Side-chain swaps in a minibinder for an archaeal phosphoesterase

The target is a phosphoesterase from Archaea, or possibly one domain of it: MVYLIGLIADSHDNLEAIGRAVDYLNRESVDLVIHAGDLISPFTAPEFGKLEMKFEAIFGNNDGERDGLRKAYSHLTELSDFKSLRFDDLRIAVIHGHEPEILECVVGSGRYDLVVTGHTHKRKFSDSGTVTVNPGELCGYLSGERTLALLDTDSMKCEFVSL

The starting design is an 86-residue minibinder: QYEDMYDYFEEAFEYYLENGMPESFYLAFLSFLNNFGRLGVALTDEQFDRVLRYHDRFRREFPDEEEEADKLYELFEELRRKSRRR

Predicted starting complex, target first:
């Protein structure tokens, strides 16, 4: 089966950008959306709640009100600091990356086909035997571009999309 | 509601300033401006004054971030000016 995974990170309470990403991801009928952290406030949950597919998310370094976020996101996804997922036959790690030595260990572990990160606000694709993707910042505040990535599970290539 | 959203931003501003996180403060401030700028005038004069005081603290406590402080101030004044339209 060929699946399409939507990758986002660093949305930083930008409700407009979140809404545009949700609309885009729904139109593309992606099979899974992964948010690699920095949500940040519970008031973002209703916008992500408009996603029409499975949604997985983790905390980033700026997600400080953990209880409020868990409560607001409880009907969408369980939030944690790290996720080890299985999607079809893919082994996926989701880690924000604000501790770069830990990110390096996860990438080098041999346990994952895909590692999804955020934190740097910079798009990155690398394949060192493990595909690592940073979709860039959804918020657009640092780079001037609001980005997400679409990963094709068959080719393991991604397309970066500016919104 | 918008009052709840404002409270989250104010709590974030206080947290980031107290904990020496200037990049996080910068991002939170931009998000505040973007969200409330899109919504139009929902803030009171007292709320604008409080946000200005957070900006003053940012500039004072993080002098190495002068360029960022200038950018935030310009955008803040734009938002405040629109809310005071005559």
């Amino acid at each position: 089966m060929v699946y399409l995974i939507g990758l986002i990170a660093d949305s930083h309470d930008n409700l407009e950008a979140i809404g545009r990403a949700v609309d885009y991801l729904n139109r593309e009928s992606v099979d899974l959306v992964i948010h690699a952290g920095d949500l940040i406030s519970p008031f973002t949950a209703p916008e992500f709640g408009k996603l029409e597919m499975k949604f997985e998310a983790i905390f980033g370094n700026n997600d400080g009100e953990r209880d409020g976020l868990r409560k607001a996101y409880s009907h969408l996804t369980e939030l944690s600091d790290f996720k080890s997922l299985r999607f079809d036959d893919l082994r996926i790690a989701v880690i924000h990356g604000h501790e770069p030595e830990i990110l390096e260990c996860v990438v080098g572990s041999g346990r994952y086909d895909l590692v999804v990160t955020g934190h740097t606000h910079k798009r990155k694709f690398s394949d060192s035997g493990t595909v690592t993707v940073n979709p860039g910042e959804l918020c657009g505040y640092l780079s001037g571009e609001r980005t997400l990535a679409l990963l094709d599970t068959d080719s393991m290539k991604c397309e970066f999309v500016s919104l | 509601q918008y009052e709840d959203m404002y409270d989250y931003f104010e709590e974030a501003f206080e947290y980031y300033l107290e904990n020496g996180m200037p990049e996080s403060f910068y991002l939170a401030f931009l998000s505040f401006l973007n969200n409330f700028g899109r919504l139009g005038v929902a803030l009171t004069d007292e709320q604008f004054d409080r946000v200005l005081r957070y900006h003053d603290r940012f500039r004072r406590e993080f002098p190495d971030e002068e360029e960022e402080a200038d950018k935030l101030y310009e955008l803040f004044e734009e938002l405040r000016r629109k809310s005071r339209r005559r």

Nothing here has been measured: all structures and all effects on binding are computed predictions.

Hypothetically, would the swap N35A make this binder worse or better at binding the target? Worse, by prediction, so the starting design remains the parent sequence, the one on which the next variant is built. N35, on the binder's second helix, hydrogen-bonds to the backbone of target D13 and L15 and rests against L15. Alanine has no polar side chain and keeps no stable contact. Binder Y8 also loses touch with target S41, and binder S31 loses its hydrogen bond to target Y141.

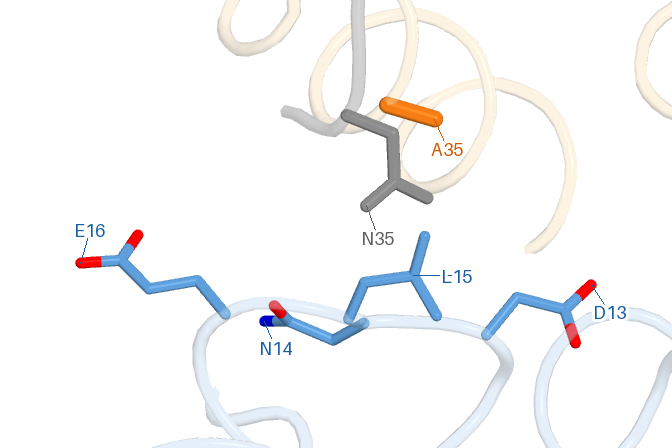
N35A near target D13, N14, L15 and E16, with the old side chain in gray, the new one in orange and target residues in blue. Each close-up shows one of several predicted models, with close polar atoms joined by dashes; the text counts only contacts that most of the models share.

Is Y16T deleterious to binding of the target? No, it is predicted to be neutral, and the parent sequence stays. Y16, on the binder's first helix, hydrogen-bonds to the backbone of target N62, whereas the shorter threonine makes no lasting contact. That bond appears to be dispensable.

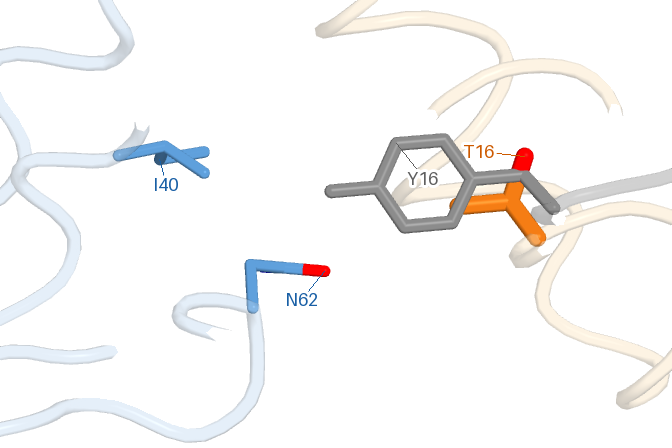
Y16T beside target I40 and N62.

Is binding preserved, improved or reduced following R38H? Preserved in the model, and without a gain the swap is not kept. R38, on the binder's second helix, lies against target E16 and forms a salt bridge with it. Histidine, shorter and mostly uncharged, only grazes E16. The bridge may be worth little because water competes for both charges.

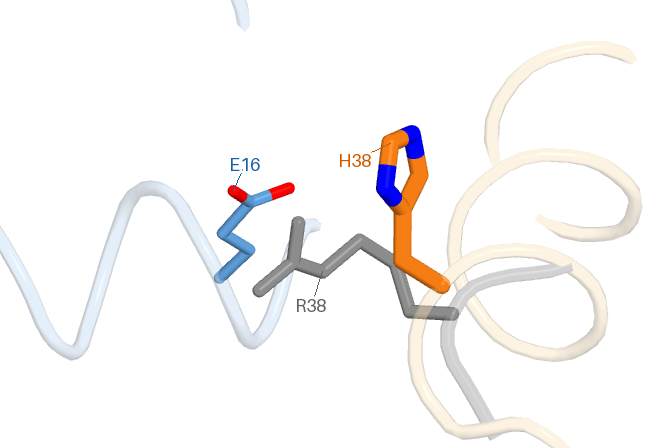
R38H beside target E16.

Is L27W expected to be affinity-enhancing or affinity-reducing? It is expected to be strongly reducing, and is dropped. L27, on the binder's second helix, nestles against target H121, Y141 and L142. With tryptophan there, the binder cannot be placed reliably on the target. The double ring is plausibly too large for the space, though there are no trustworthy new contacts to confirm this.

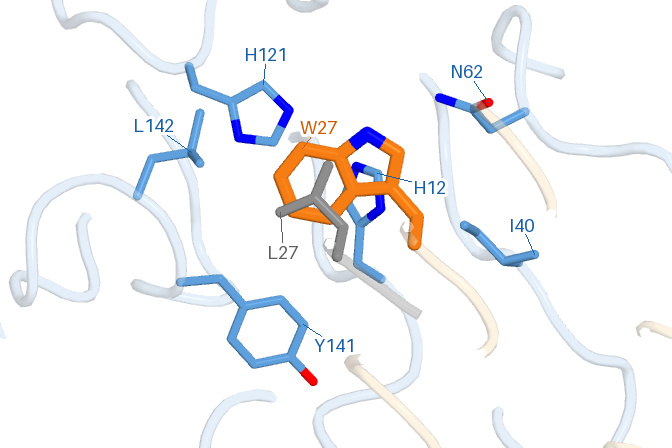
L27W among target residues including H12, H121, Y141 and L142.

Would N35G make the binder worse or better at binding? Much worse, the prediction says, so the parent sequence stands. Glycine has no side chain to reach the backbone of target D13 and L15, and the variant has no dependable bound arrangement. Its flexibility may also weaken the second helix, which could explain why it fares worse than alanine.

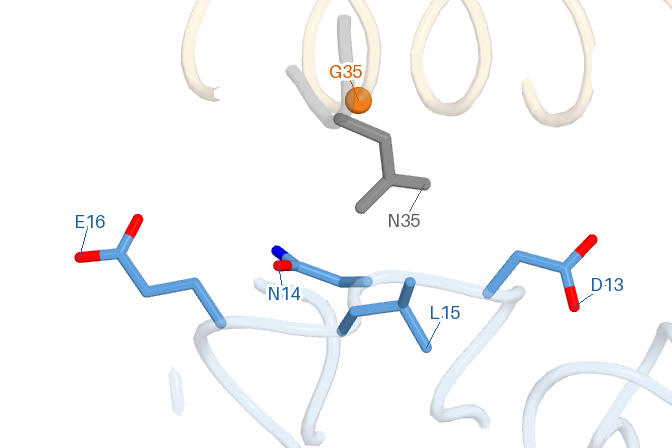
N35G beside target D13, N14, L15 and E16.

Is E23Q deleterious to binding? No, it is computed to be neutral, and is not carried forward. Glutamate and glutamine alike only brush target L142 from this spot on the binder's second helix. With so little contact, the negative charge seems to matter little.

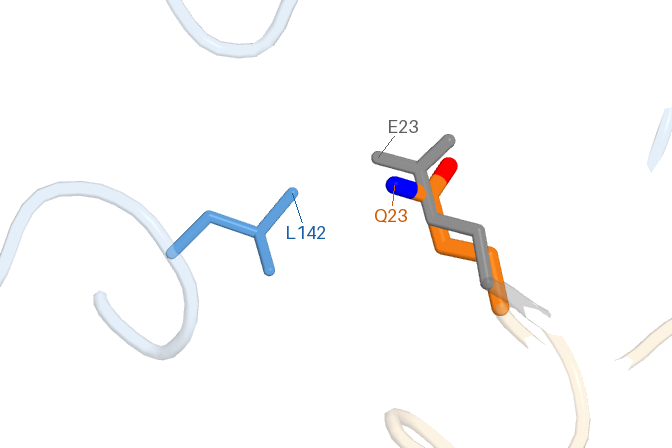
E23Q beside target L142.

Is binding preserved, improved or reduced following Y26F? It is predicted to be preserved, and the parent sequence is unchanged. Either ring, projecting from the binder's second helix, leans on target L142. The swap removes only the hydroxyl, which a contact with a nonpolar leucine presumably does not need.

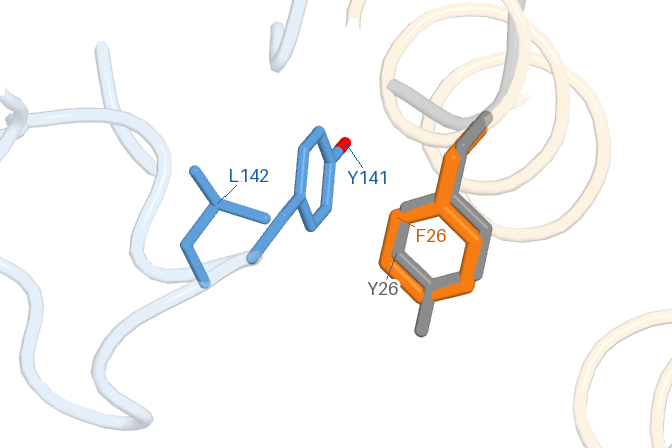
Y26F beside target Y141 and L142.

Should we expect N35S to enhance affinity or reduce it? The expectation is a reduction, so asparagine stays. Serine can form hydrogen bonds, yet it merely skims target D13 and does not reproduce the bonds to the D13 and L15 backbone. Binder F9 also loses contact with D13, and binder S31 its hydrogen bond to target Y141. Polarity apparently is not enough without the reach of the amide.

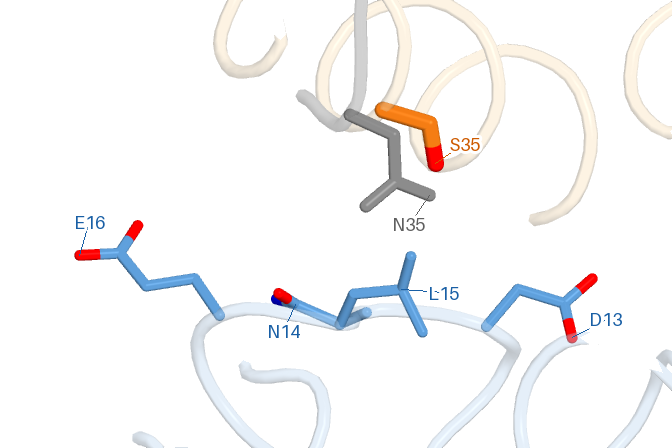
N35S beside target D13, N14, L15 and E16.

Hypothetically, would F9H make this binder worse or better at binding? Much better, by prediction, and this variant becomes the parent sequence. F9, on the binder's first helix, touches target D13 and F43, while histidine keeps only F43. Elsewhere, binder Y15 gains contact with target G64 and binder S31 settles against target D13, as binder Y8 leaves target S41 and binder Y26 leaves target L142.

A smaller, more polar ring may be a better neighbor for the acidic D13 and let the helices seat differently. That is an inference, since the mix of gained and lost contacts does not by itself explain so large an effect.

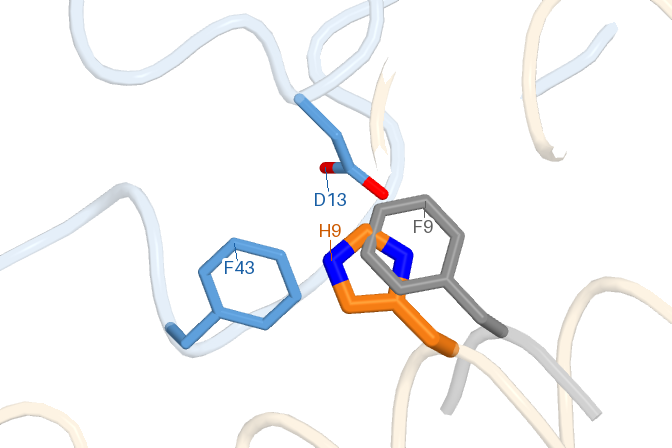
F9H beside target D13 and F43.

Is L27Y deleterious to binding? Yes, severely so in the model, and it is discarded. In the new parent sequence, binder L27 sits against target H12, Y141 and L142. Tyrosine keeps Y141 and reaches target H121, but gives up H12 and L142. As with tryptophan, a broad aromatic ring seems a poor substitute for compact, branched leucine.

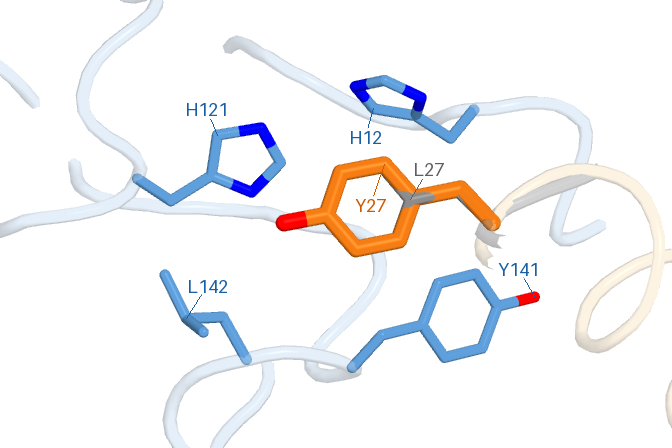
L27Y among target H12, H121, Y141 and L142.

Is binding preserved, improved or reduced following S31I? Predicted binding is greatly reduced, so serine stays. S31, on the binder's second helix, hydrogen-bonds to target Y141 and the backbone of target H12, and fits against D13 and Y141. Isoleucine touches target H12, D13, N14 and Y141 but makes none of those bonds.

New contacts appear between binder Y8 and target S41 and between binder L27 and target C139, and binder N34 gains a hydrogen bond to Y141. They do not compensate, probably because a bulky nonpolar group now covers polar atoms that had a partner.

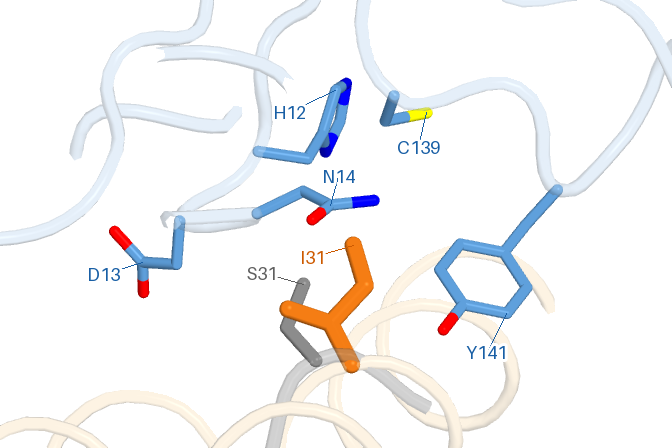
S31I among target H12, D13, N14, C139 and Y141.

Is N35L expected to be affinity-enhancing or affinity-reducing? It is expected to be sharply reducing, and is set aside. Leucine is close to asparagine in size, but its side chain cannot hydrogen-bond to the backbone of target D13 and L15, and no convincing placement of the binder emerges. Filling the space seems insufficient without the amide's chemistry.

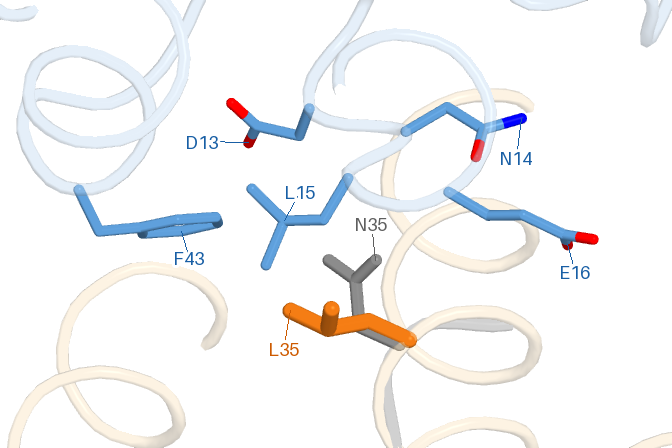
N35L, overlaid on the pose of the parent sequence, near target D13, N14, L15, E16 and F43.

Would N35W make the binder worse or better at binding? Much worse, as modelled, and the parent sequence holds. Tryptophan still bonds to the backbone of target D13 and touches target L15, but the bond to the L15 backbone is gone and the binder shifts. Binder Y8, H9 and Y15 part from target P42, F43 and G64 respectively, while binder Y8, Y26 and L27 pick up target S41, L142 and H121. Making room for the large ring appears to disturb even the other helix.

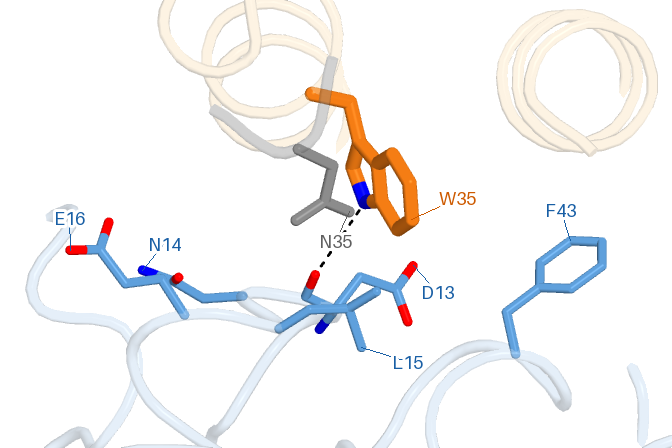
N35W near target D13, N14, L15, E16 and F43.

Is Y8D deleterious to binding of the target? No, it is predicted to be advantageous, and it joins F9H in the parent sequence. Y8, on the binder's first helix, lies against target P42 and F43. Aspartate keeps both contacts, adds target S41 and hydrogen-bonds to the backbone of F43. P42 and F43 lie at the start of a target helix, where free backbone NH groups often welcome a carboxylate, a likely reason for the gain.

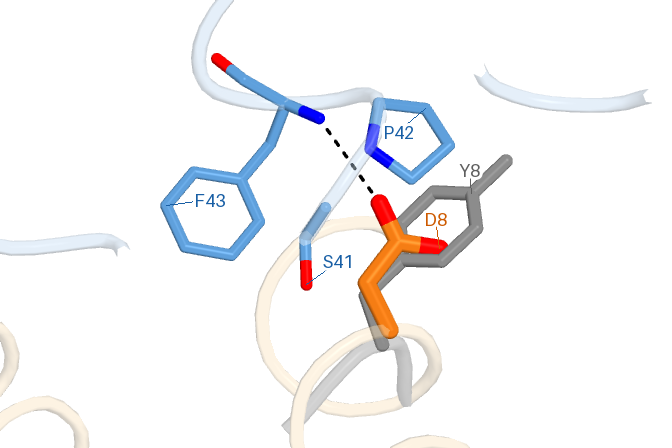
Y8D beside target S41, P42 and F43.

Is binding preserved, improved or reduced following M5L? Reduced, according to the prediction, so methionine stays. Both side chains reach target F43 from the binder's first helix, but in the variant binder S31 loses a hydrogen bond that the current parent sequence makes to the backbone of target N14. Flexible methionine may mold to the ring better than branched leucine, although the local contacts do not show why they differ.

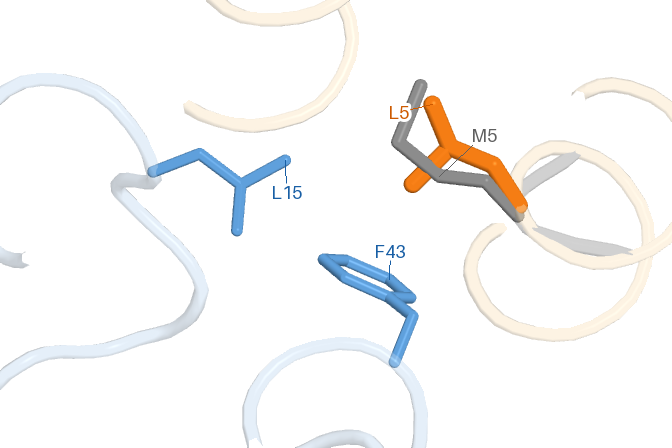
M5L beside target L15 and F43.

Is Y15F expected to enhance affinity or reduce it? It is expected to do neither, and is not adopted. From the binder's first helix, either ring lies against target G64. Glycine leaves its backbone open to a flat ring, and the hydroxyl seems to add little.

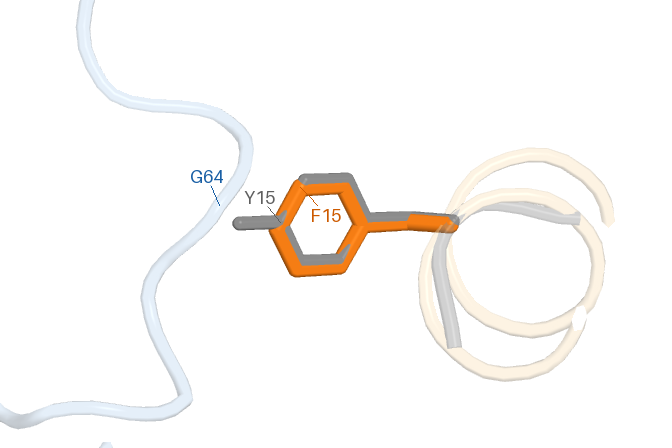
Y15F beside target G64.

Hypothetically, would L27F make this binder worse or better at binding? Much worse, by computation, and leucine is retained. Phenylalanine keeps the contacts with target H12, Y141 and L142 and adds H121, while binder S31 loses its bond to the backbone of target N14. Tryptophan, tyrosine and phenylalanine all do badly here, which points to ring size or shape as the problem. Touching more of the target need not mean fitting it better.

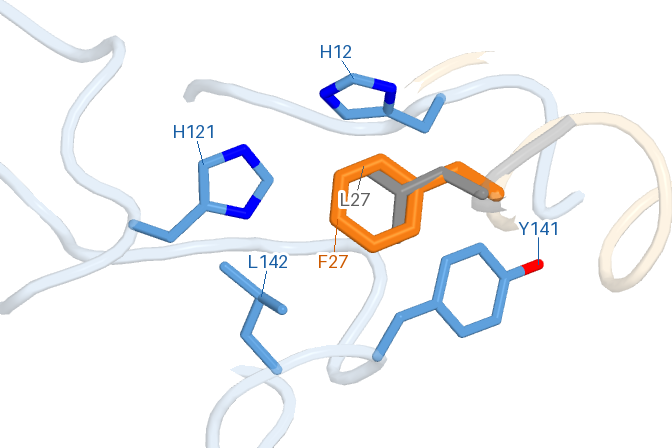
L27F among target H12, H121, Y141 and L142.

Is H9Y deleterious to binding? Yes, it is predicted to be highly deleterious, and histidine stays. Tyrosine still meets target F43, but binder D8, Y16 and L27 no longer rest against target P42, N62 and H12 respectively. Tyrosine has a polar group too, so histidine's advantage over both it and phenylalanine may lie in its smaller ring or the placement of its nitrogens.

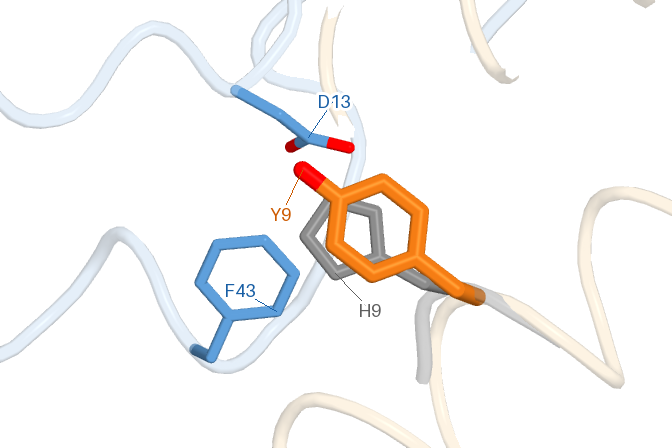
H9Y beside target D13 and F43.

The best design overall carries Y8D and F9H, has a confidently modelled interface, and is predicted to bind far better than the starting design: QYEDMYDDHEEAFEYYLENGMPESFYLAFLSFLNNFGRLGVALTDEQFDRVLRYHDRFRREFPDEEEEADKLYELFEELRRKSRRR

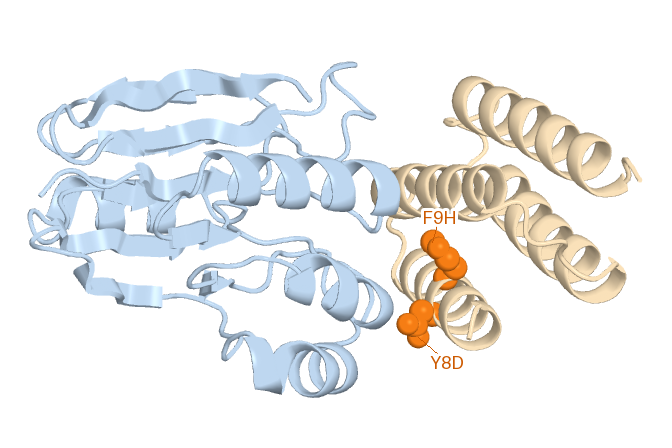
The whole final complex, with the target in pale blue, the binder in pale orange and the side chains changed by Y8D and F9H as orange spheres.

On the binder's first helix, the predictions favor modestly sized polar residues facing target S41, P42 and F43: aspartate at position 8 to bond to the backbone, and histidine at position 9 to meet the F43 ring. Methionine is preferred to leucine at position 5. On the second helix, they favor leucine at 27 against target H12, Y141 and L142, a small hydrogen-bonding serine at 31, and asparagine at 35. The last two engage the target backbone from H12 to L15.

The predictions are indifferent to the individual swaps tried at binder positions 15, 16, 23, 26 and 38. Binder S24, L30 and N34 also contact the target, and binder E11 sits near the like charge of target E65, but their importance is untested. What the predictions advise against is an aromatic ring at binder position 27, phenylalanine or tyrosine at 9, isoleucine at 31, and trading the asparagine at 35 for something shorter, greasier or bulkier.